The surface this nanobody covers is mostly helical, with a short stretch of loop at one edge. It belongs to a DUF86-containing protein from a mine drainage metagenome, and it mixes acidic and basic side chains with tyrosines, isoleucines and a methionine. All structures and binding effects here come from computation, and none is an experimental finding.

Target sequence: MTTESERDARRIDDMLDVLRDLREHLRIGWEAFSRDRDTQKIVAYDLMILGEAAGKLSKRTQKANPSIPWDDIVEYRNDLIHEYQRIDLEGTWDFVTQKLPALERRLRRARVAPTRPD

Starting nanobody: DVQLVESGGGLVQPGGSLRLSCAASESDLSDYVVAWYRQGPGEQRELVAVILSDGNAFYADSVKGRFTISRDNAKNMVYLLMSNLRPEDTAVYYCNRHRSSPWGQGTQVTVSS

Backbone model:
């Protein structure tokens, strides 16, 4: 549907914007990140936003892009909500630095080929 | 592009309260993460509070326990209730759909005796 396809495209754009923000905040490196509570909170907020957008994508769009770990992204958001006051800094750093480049590439691919039935 | 409009700012004494409002003119906020930011004189814009579409809310350490973000989807509004205000809370406050919308004019909050 045109309306569902438009909402999915906007959510993918929101996810890409979040990934850009995450990359910028992690430029300070692990040492600075581990000492800066404000940056840690911003990164946690961005990951929660990422997971919310992922969870709201239509099932059609998710199934069309099976290389993206949708359930893991949503689950990480749920974990952060539960543990917001005691963020796992190493796990968060590893998730973002190790997963983010591939996720960004895959989301760009999903954006260029919007939802269609398989 | 969603245009969000901030209101409710003003001059208040330390320890006082204000409620800021965030309205969208032409789109439904209920499906979006909405956040409040603030920018003090000569400072960068900083995140203050976030509310997810399901109502879960999160706060910067500097405001936790004093500020409450909420949403009223029937009125298409997001609010920031600020209590026990301090001079360091003086800033222009902005709401935004997670930096994906143009910034509005903001609403000035001034806390002084």
């Amino acid at each position: 549907m045109t309306t569902e396809s438009e909402r999915d495209a906007r959510r993918i754009d929101d996810m890409l914007d979040v990934l850009r923000d995450l990359r910028e905040h992690l430029r300070i490196g692990w040492e600075a990140f581990s000492r800066d509570r404000d940056t840690q909170k911003i990164v946690a907020y961005d990951l929660m936003i990422l997971g919310e957008a992922a969870g709201k994508l239509s099932k059609r769009t998710q199934k069309a892009n099976p290389s993206i770990p949708w359930d893991d992204i949503v689950e990480y958001r749920n974990d952060l909500i539960h543990e917001y006051q005691r963020i796992d800094l190493e796990g968060t750093w590893d998730f973002v630095t190790q997963k983010l480049p591939a996720l960004e590439r895959r989301l760009r691919r999903a954006r260029v080929a919007p939802t269609r039935p398989d | 592009d969603v245009q969000l409009v901030e209101s409710g700012g003003g001059l208040v004494q330390p320890g006082g309260s204000l409620r800021l409002s965030c309205a969208a003119s032409e789109s439904d906020l209920s499906d979006y993460v909405v956040a409040w930011y603030r920018q003090g004189p000569g400072e960068q814009r900083e995140l203050v509070a976030v509310i997810l579409s399901d109502g879960n809310a999160f706060y910067a350490d500097s405001v936790k326990g004093r500020f409450t973000i909420s949403r009223d989807n029937a009125k298409n509004m997001v609010y920031l209730l600020m209590s026990n205000l301090r001079p360091e809370d003086t800033a222009v406050y902005y709401c935004n759909r997670h930096r994906s919308s143009p910034w509005g004019q903001g609403t000035q909050v001034t806390v002084s005796s």

Residues are numbered sequentially along each chain, without an antibody numbering scheme. Each trial makes substitutions in the parent, the best nanobody so far, and is compared with it.

## Trial 1: S53H

Histidine replaces the binder's S53 in CDR2. The starting design has no reliable placement on the target, so the serine's contacts are unknown. Predicted affinity falls, and the parent stays. The variant cannot be placed either, leaving no structural explanation.

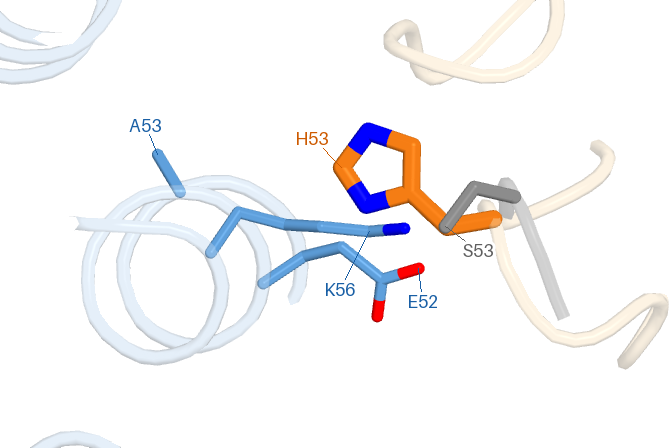
S53H near target E52, A53 and K56, with the old side chain in gray, the new one in orange and target residues in blue. Here and below, any dashes link polar atoms that lie close in one sampled model; the text goes by what most predictions agree on, which may be fewer bonds.

## Trial 2: S53A and D54F

Two polar CDR2 residues, their partners still unknown, become nonpolar. The pair brings a predicted loss and is dropped. The binding mode remains uncertain, and neither substitution can be singled out.

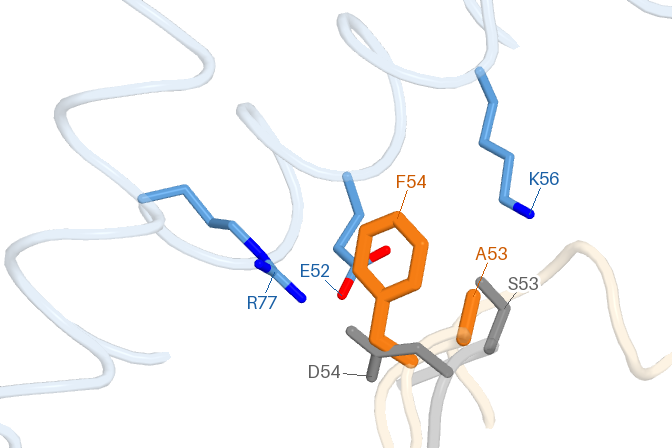
S53A and D54F with target E52, K56 and R77.

## Trial 3: F58N

Farther along CDR2, a phenylalanine with no assignable contacts becomes a small, polar asparagine. Predicted affinity is about level, so the parent is retained. Removing the ring this way does not settle where the nanobody sits.

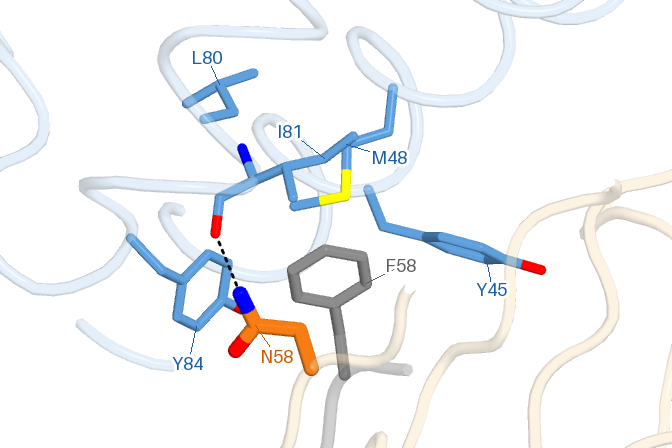
F58N with target Y45, M48, L80, I81 and Y84.

## Trial 4: D54W and S100N

Tryptophan replaces D54 in CDR2, and asparagine replaces S100 in CDR3. Neither old residue has a known partner. The variant is inferior by the score and is set aside. Without a dependable model of the complex, the cause is unclear.

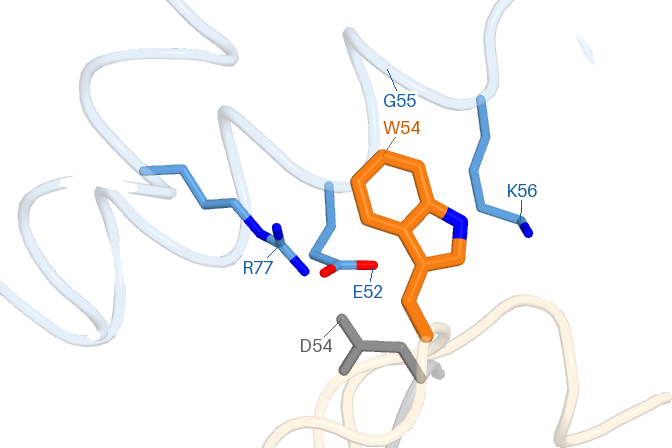
D54W with target E52, G55, K56 and R77.

## Trial 5: F58V

The binder's F58, its contacts still undefined, now becomes valine. Predicted affinity rises sharply, and this variant becomes the parent.

The nanobody now has a well-defined position, with V58 against target M48 and Y84. Since asparagine made little difference here, shrinking the side chain is evidently not enough. The site probably suits something both compact and nonpolar.

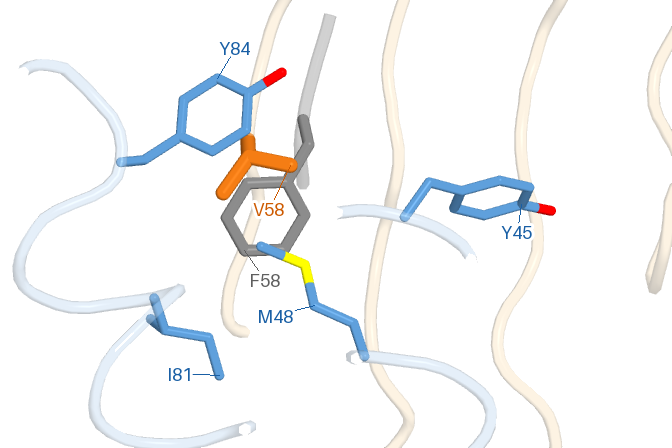
F58V with target Y45, M48, I81 and Y84.

## Trial 6: H98N

In CDR3, H98 rests against target V18 and I49. Changing it to asparagine yields a predicted gain, and H98N is carried forward.

N98 hydrogen-bonds to target D14. Its neighbor R99 picks up contact with target I49, while the binder's Y37 loses a hydrogen bond to target Y45. The small amide may serve better by engaging the acid while leaving the isoleucine to its neighbor.

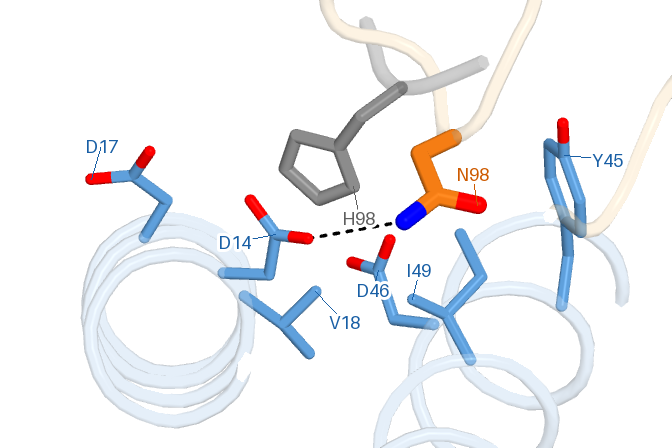
H98N with target D14, D17, V18, Y45, D46 and I49.

## Trial 7: Y32Q and S53R

Y32 in CDR1 lies against target R10 and hydrogen-bonds to it. S53 in CDR2 hydrogen-bonds to target E52 and K56, with a backbone bond to E52 as well. With glutamine and arginine in their places, predicted affinity falls steeply, and the parent stands.

The nanobody can no longer be placed reliably. Losing the ring, or crowding a snug polar site with a long cation, could each be responsible.

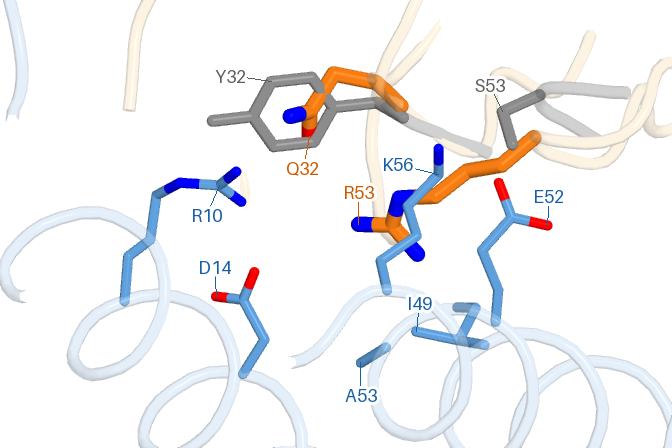
S53R and Y32Q, laid onto the parent's pose, with target R10, D14, I49, E52, A53 and K56.

## Trial 8: N56D and N98H

The binder's N56 in CDR2, which touches target I81, becomes aspartate, while N98, bonded to target D14, returns to histidine. The result is a large predicted loss, and neither is kept.

D56 still touches I81. H98 contacts target I49 in place of the D14 bond, and the binder's R99 loses its I49 contact. This undoes the gain of trial 6, and a charge beside an isoleucine may add to the cost.

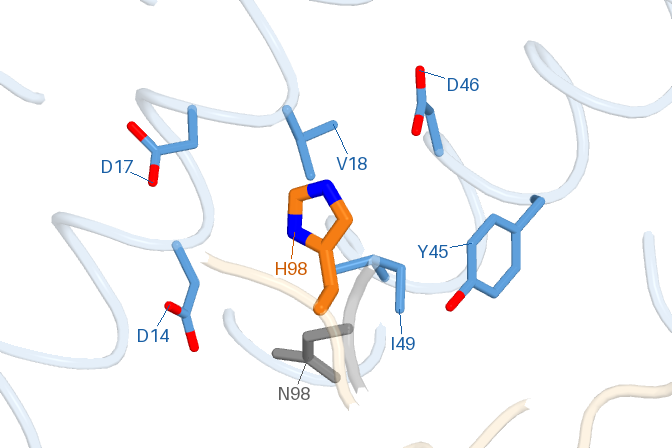
N98H with target D14, D17, V18, Y45, D46 and I49.

## Trial 9: Y32F and V33P

In CDR1, Y32 gives up its hydroxyl at target R10, and proline replaces V33, which nestles among target Y45, I49 and E52. By the score, the variant is far inferior and is discarded.

F32 leaves R10 and only grazes E52, while P33 loses Y45. Binder R97 and S100 gain contacts with target D14 and D17, but L52, K64 and R99 lose those with target R77, Q85 and I49. Such scattered changes suggest a shifted interface, which either substitution might cause.

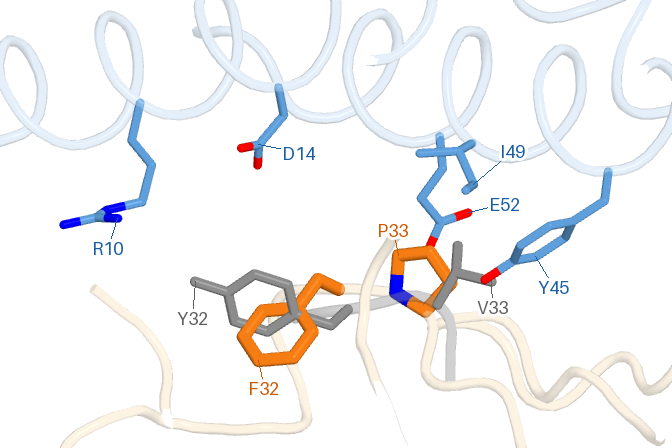
V33P and Y32F with target R10, D14, Y45, I49 and E52.

## Trial 10: R99Y

R99 in CDR3 forms salt bridges with target D21 and D46 and lies against Y45, D46 and I49. Tyrosine here lowers predicted affinity, so the parent is unchanged.

Y99 touches only Y45. The ring apparently offers too little to make up for leaving both acids without this partner.

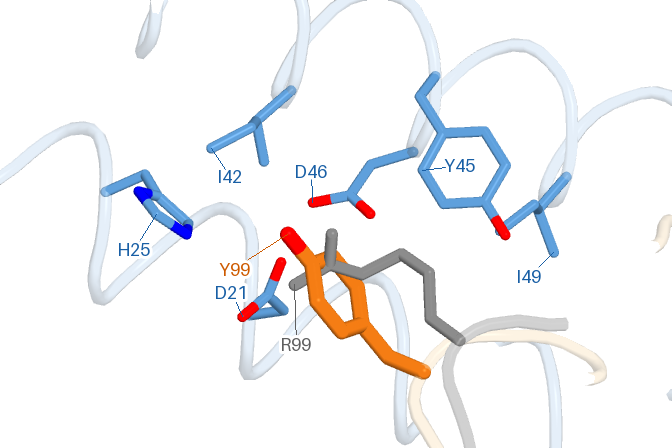
R99Y with target D21, H25, I42, Y45, D46 and I49.

## Trial 11: R99W

The same arginine, bridging target D21 and D46, is exchanged for tryptophan. A large predicted loss follows, and the arginine stays.

W99 contacts target I42, Y45, D46 and I49 and hydrogen-bonds to D46, yet fares worse than tyrosine. Broad contact is no guarantee of a gain. Both aromatics miss D21, and their bulk probably fits poorly beside the acidic pair.

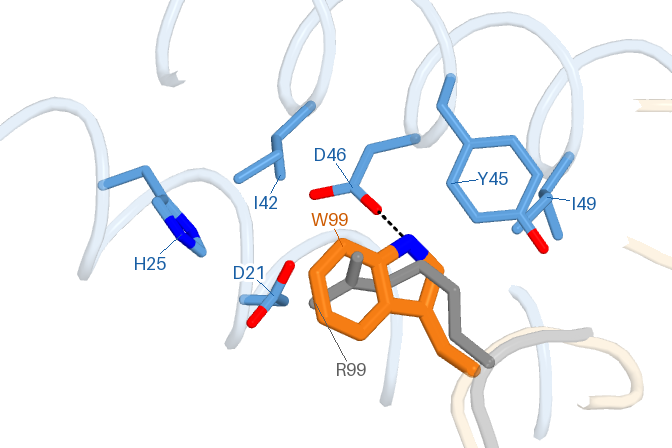
R99W with target D21, H25, I42, Y45, D46 and I49.

## Trial 12: D31R

This substitution reverses the charge of D31 in CDR1, which forms salt bridges with target R11 and K56. Predicted affinity falls a long way, and the variant is dropped.

R31 finds no lasting partner. The binder also loses the hydrogen bond from Y32 to target R10 and the distant salt bridge from D61 to target R37. Repulsion from the basic patch likely disturbs the wider interface.

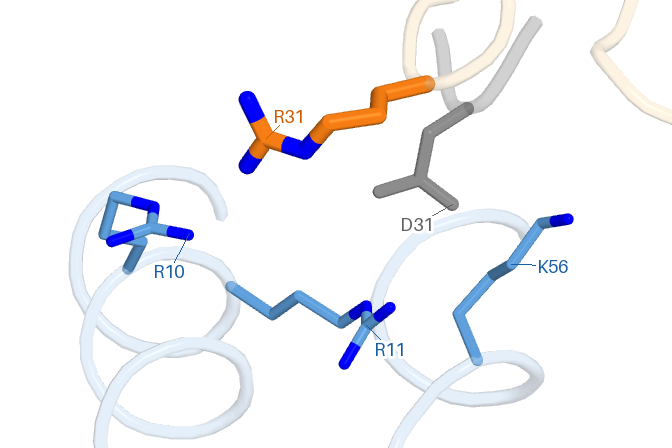
D31R with target R10, R11 and K56.

## Trial 13: V34M and R99S

V34 in CDR1, which has no persistent target contact, becomes methionine, and R99 trades its salt bridges with target D21 and D46 for a serine hydroxyl. Together they deliver a large predicted gain, and both pass into the new parent.

S99 hydrogen-bonds to both acids, and it touches target Y45 and makes a backbone hydrogen bond to it. M34 only brushes Y45. In the binder's framework, Y37 and L47 gain contacts with target I42 and K41, although E46 approaches the like-charged target D38. Binder V58 loses target M48.

Serine may satisfy the acids while letting the nanobody sit closer, and methionine may adjust the nanobody's own packing. Neither is tested alone, so the credit belongs to the pair.

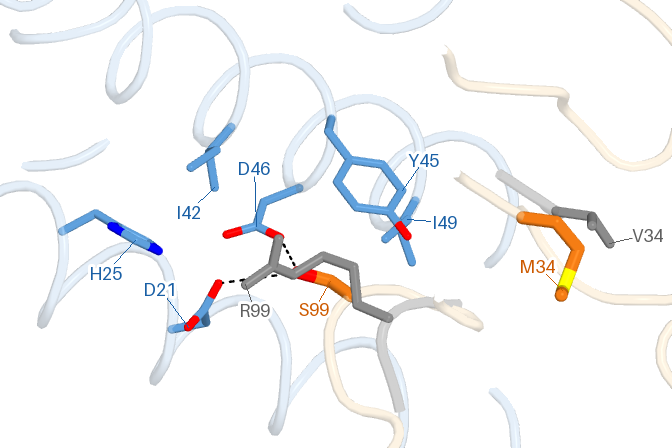
R99S and V34M with target D21, H25, I42, Y45, D46 and I49.

## Trial 14: A35W and S53R

A35 in CDR1 sits against target Y45, and S53 in CDR2 bonds to target E52 and K56. Enlarging them to tryptophan and arginine makes the design far inferior by the score, and the parent holds.

As in trial 7, which also includes S53R, no reliable placement remains. That casts suspicion on the arginine, but tryptophan could just as well collide with Y45.

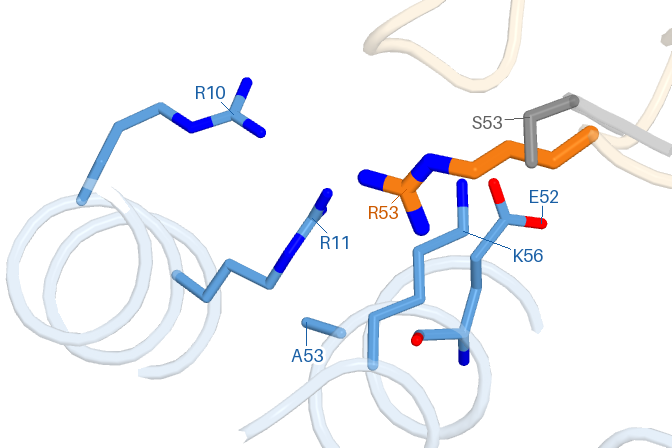
S53R, laid onto the parent's pose, with target R10, R11, E52, A53 and K56.

## Trial 15: Y32K and S99R

Lysine replaces the binder's Y32 at target R10, and S99, bonded to target D21, D46 and Y45, reverts to arginine. Predicted affinity drops heavily, so neither is adopted.

K32 pairs with target D14, and R99 restores its salt bridges. Binder V58 regains target M48, and E46 moves away from target D38, but D31 loses target R10 and Y37 loses target I42. The added salt bridges apparently cannot offset a poorer fit, though the two substitutions cannot be separated.

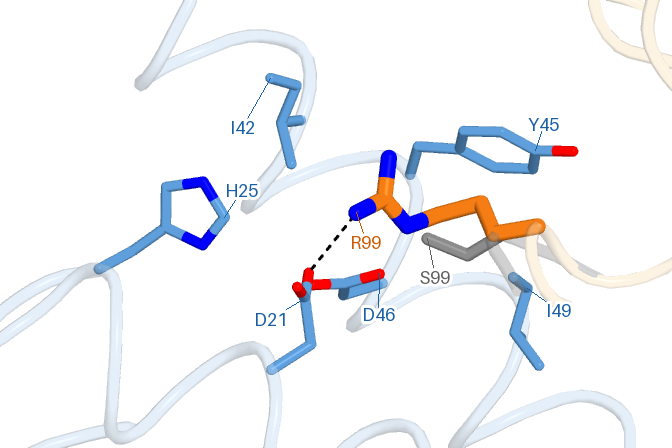
S99R with target D21, H25, I42, Y45, D46 and I49.

## Trial 16: Y32T

The binder's Y32, lying along target R10 and hydrogen-bonded to it, becomes threonine. This is a predicted loss, and tyrosine is retained.

T32 makes only glancing contact with target E52, and new contacts from binder D31 and N98 to target K56 and I49 do not compensate. Every replacement tried here gives up the R10 interaction, suggesting that tyrosine's reach and hydroxyl both matter.

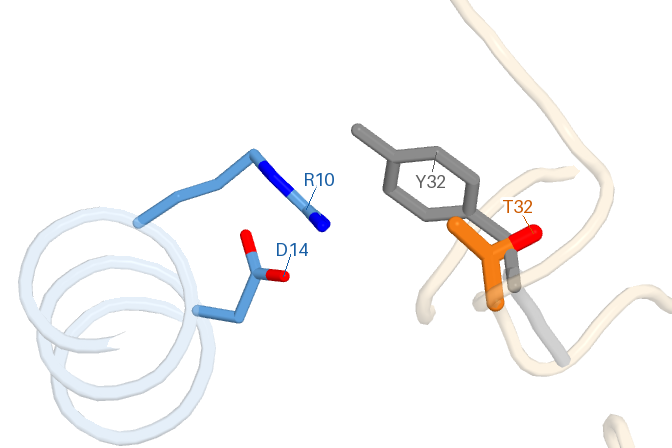
Y32T with target R10 and D14.

## The best design

The design from trial 13 is the best overall, carrying V34M, F58V, H98N and R99S. Its predicted affinity is far above that of the start, and its interface is modelled with confidence.

Final nanobody: DVQLVESGGGLVQPGGSLRLSCAASESDLSDYVMAWYRQGPGEQRELVAVILSDGNAVYADSVKGRFTISRDNAKNMVYLLMSNLRPEDTAVYYCNRNSSSPWGQGTQVTVSS

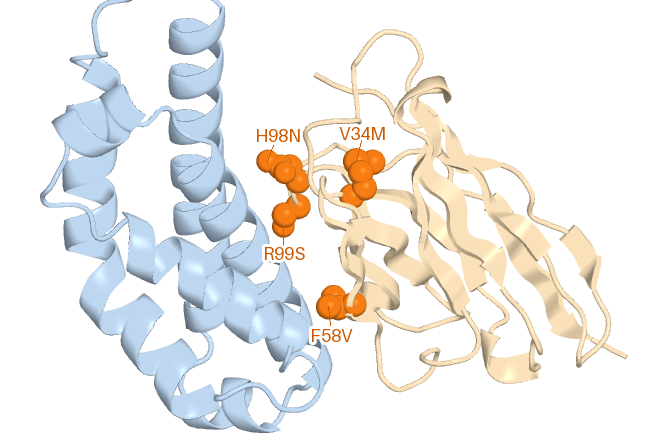
The final complex, with the target in pale blue, the binder in pale orange and side chains that differ from the start as orange spheres.

## What the predictions favor

Target Y45 is the hub, surrounded by binder V33, A35, Y37, L47 and V50 and hydrogen-bonded by N96 and S99. Toward the edge, the predictions favor a compact nonpolar residue at binder position 58, against target I81 and Y84.

The target's acids are well served by small polar side chains: binder N98 for D14, and S99, in company with M34, for D21 and D46. Its basic patch of R10, R11 and K56 favors an acid at binder position 31, with tyrosine at 32. Binder S53 links target E52 and K56, while D54 and D61 pair with target R77 and R37, although these bridges are not tested by single substitutions.

The predictions argue against a positive charge at binder position 31, aromatics at 99, histidine at 98 and the loss of Y32. Bulk at 35 or 53 is also suspect, on less direct evidence. Overall, they favor side chains that fit closely and match the local charge over larger ones that merely touch more of the target.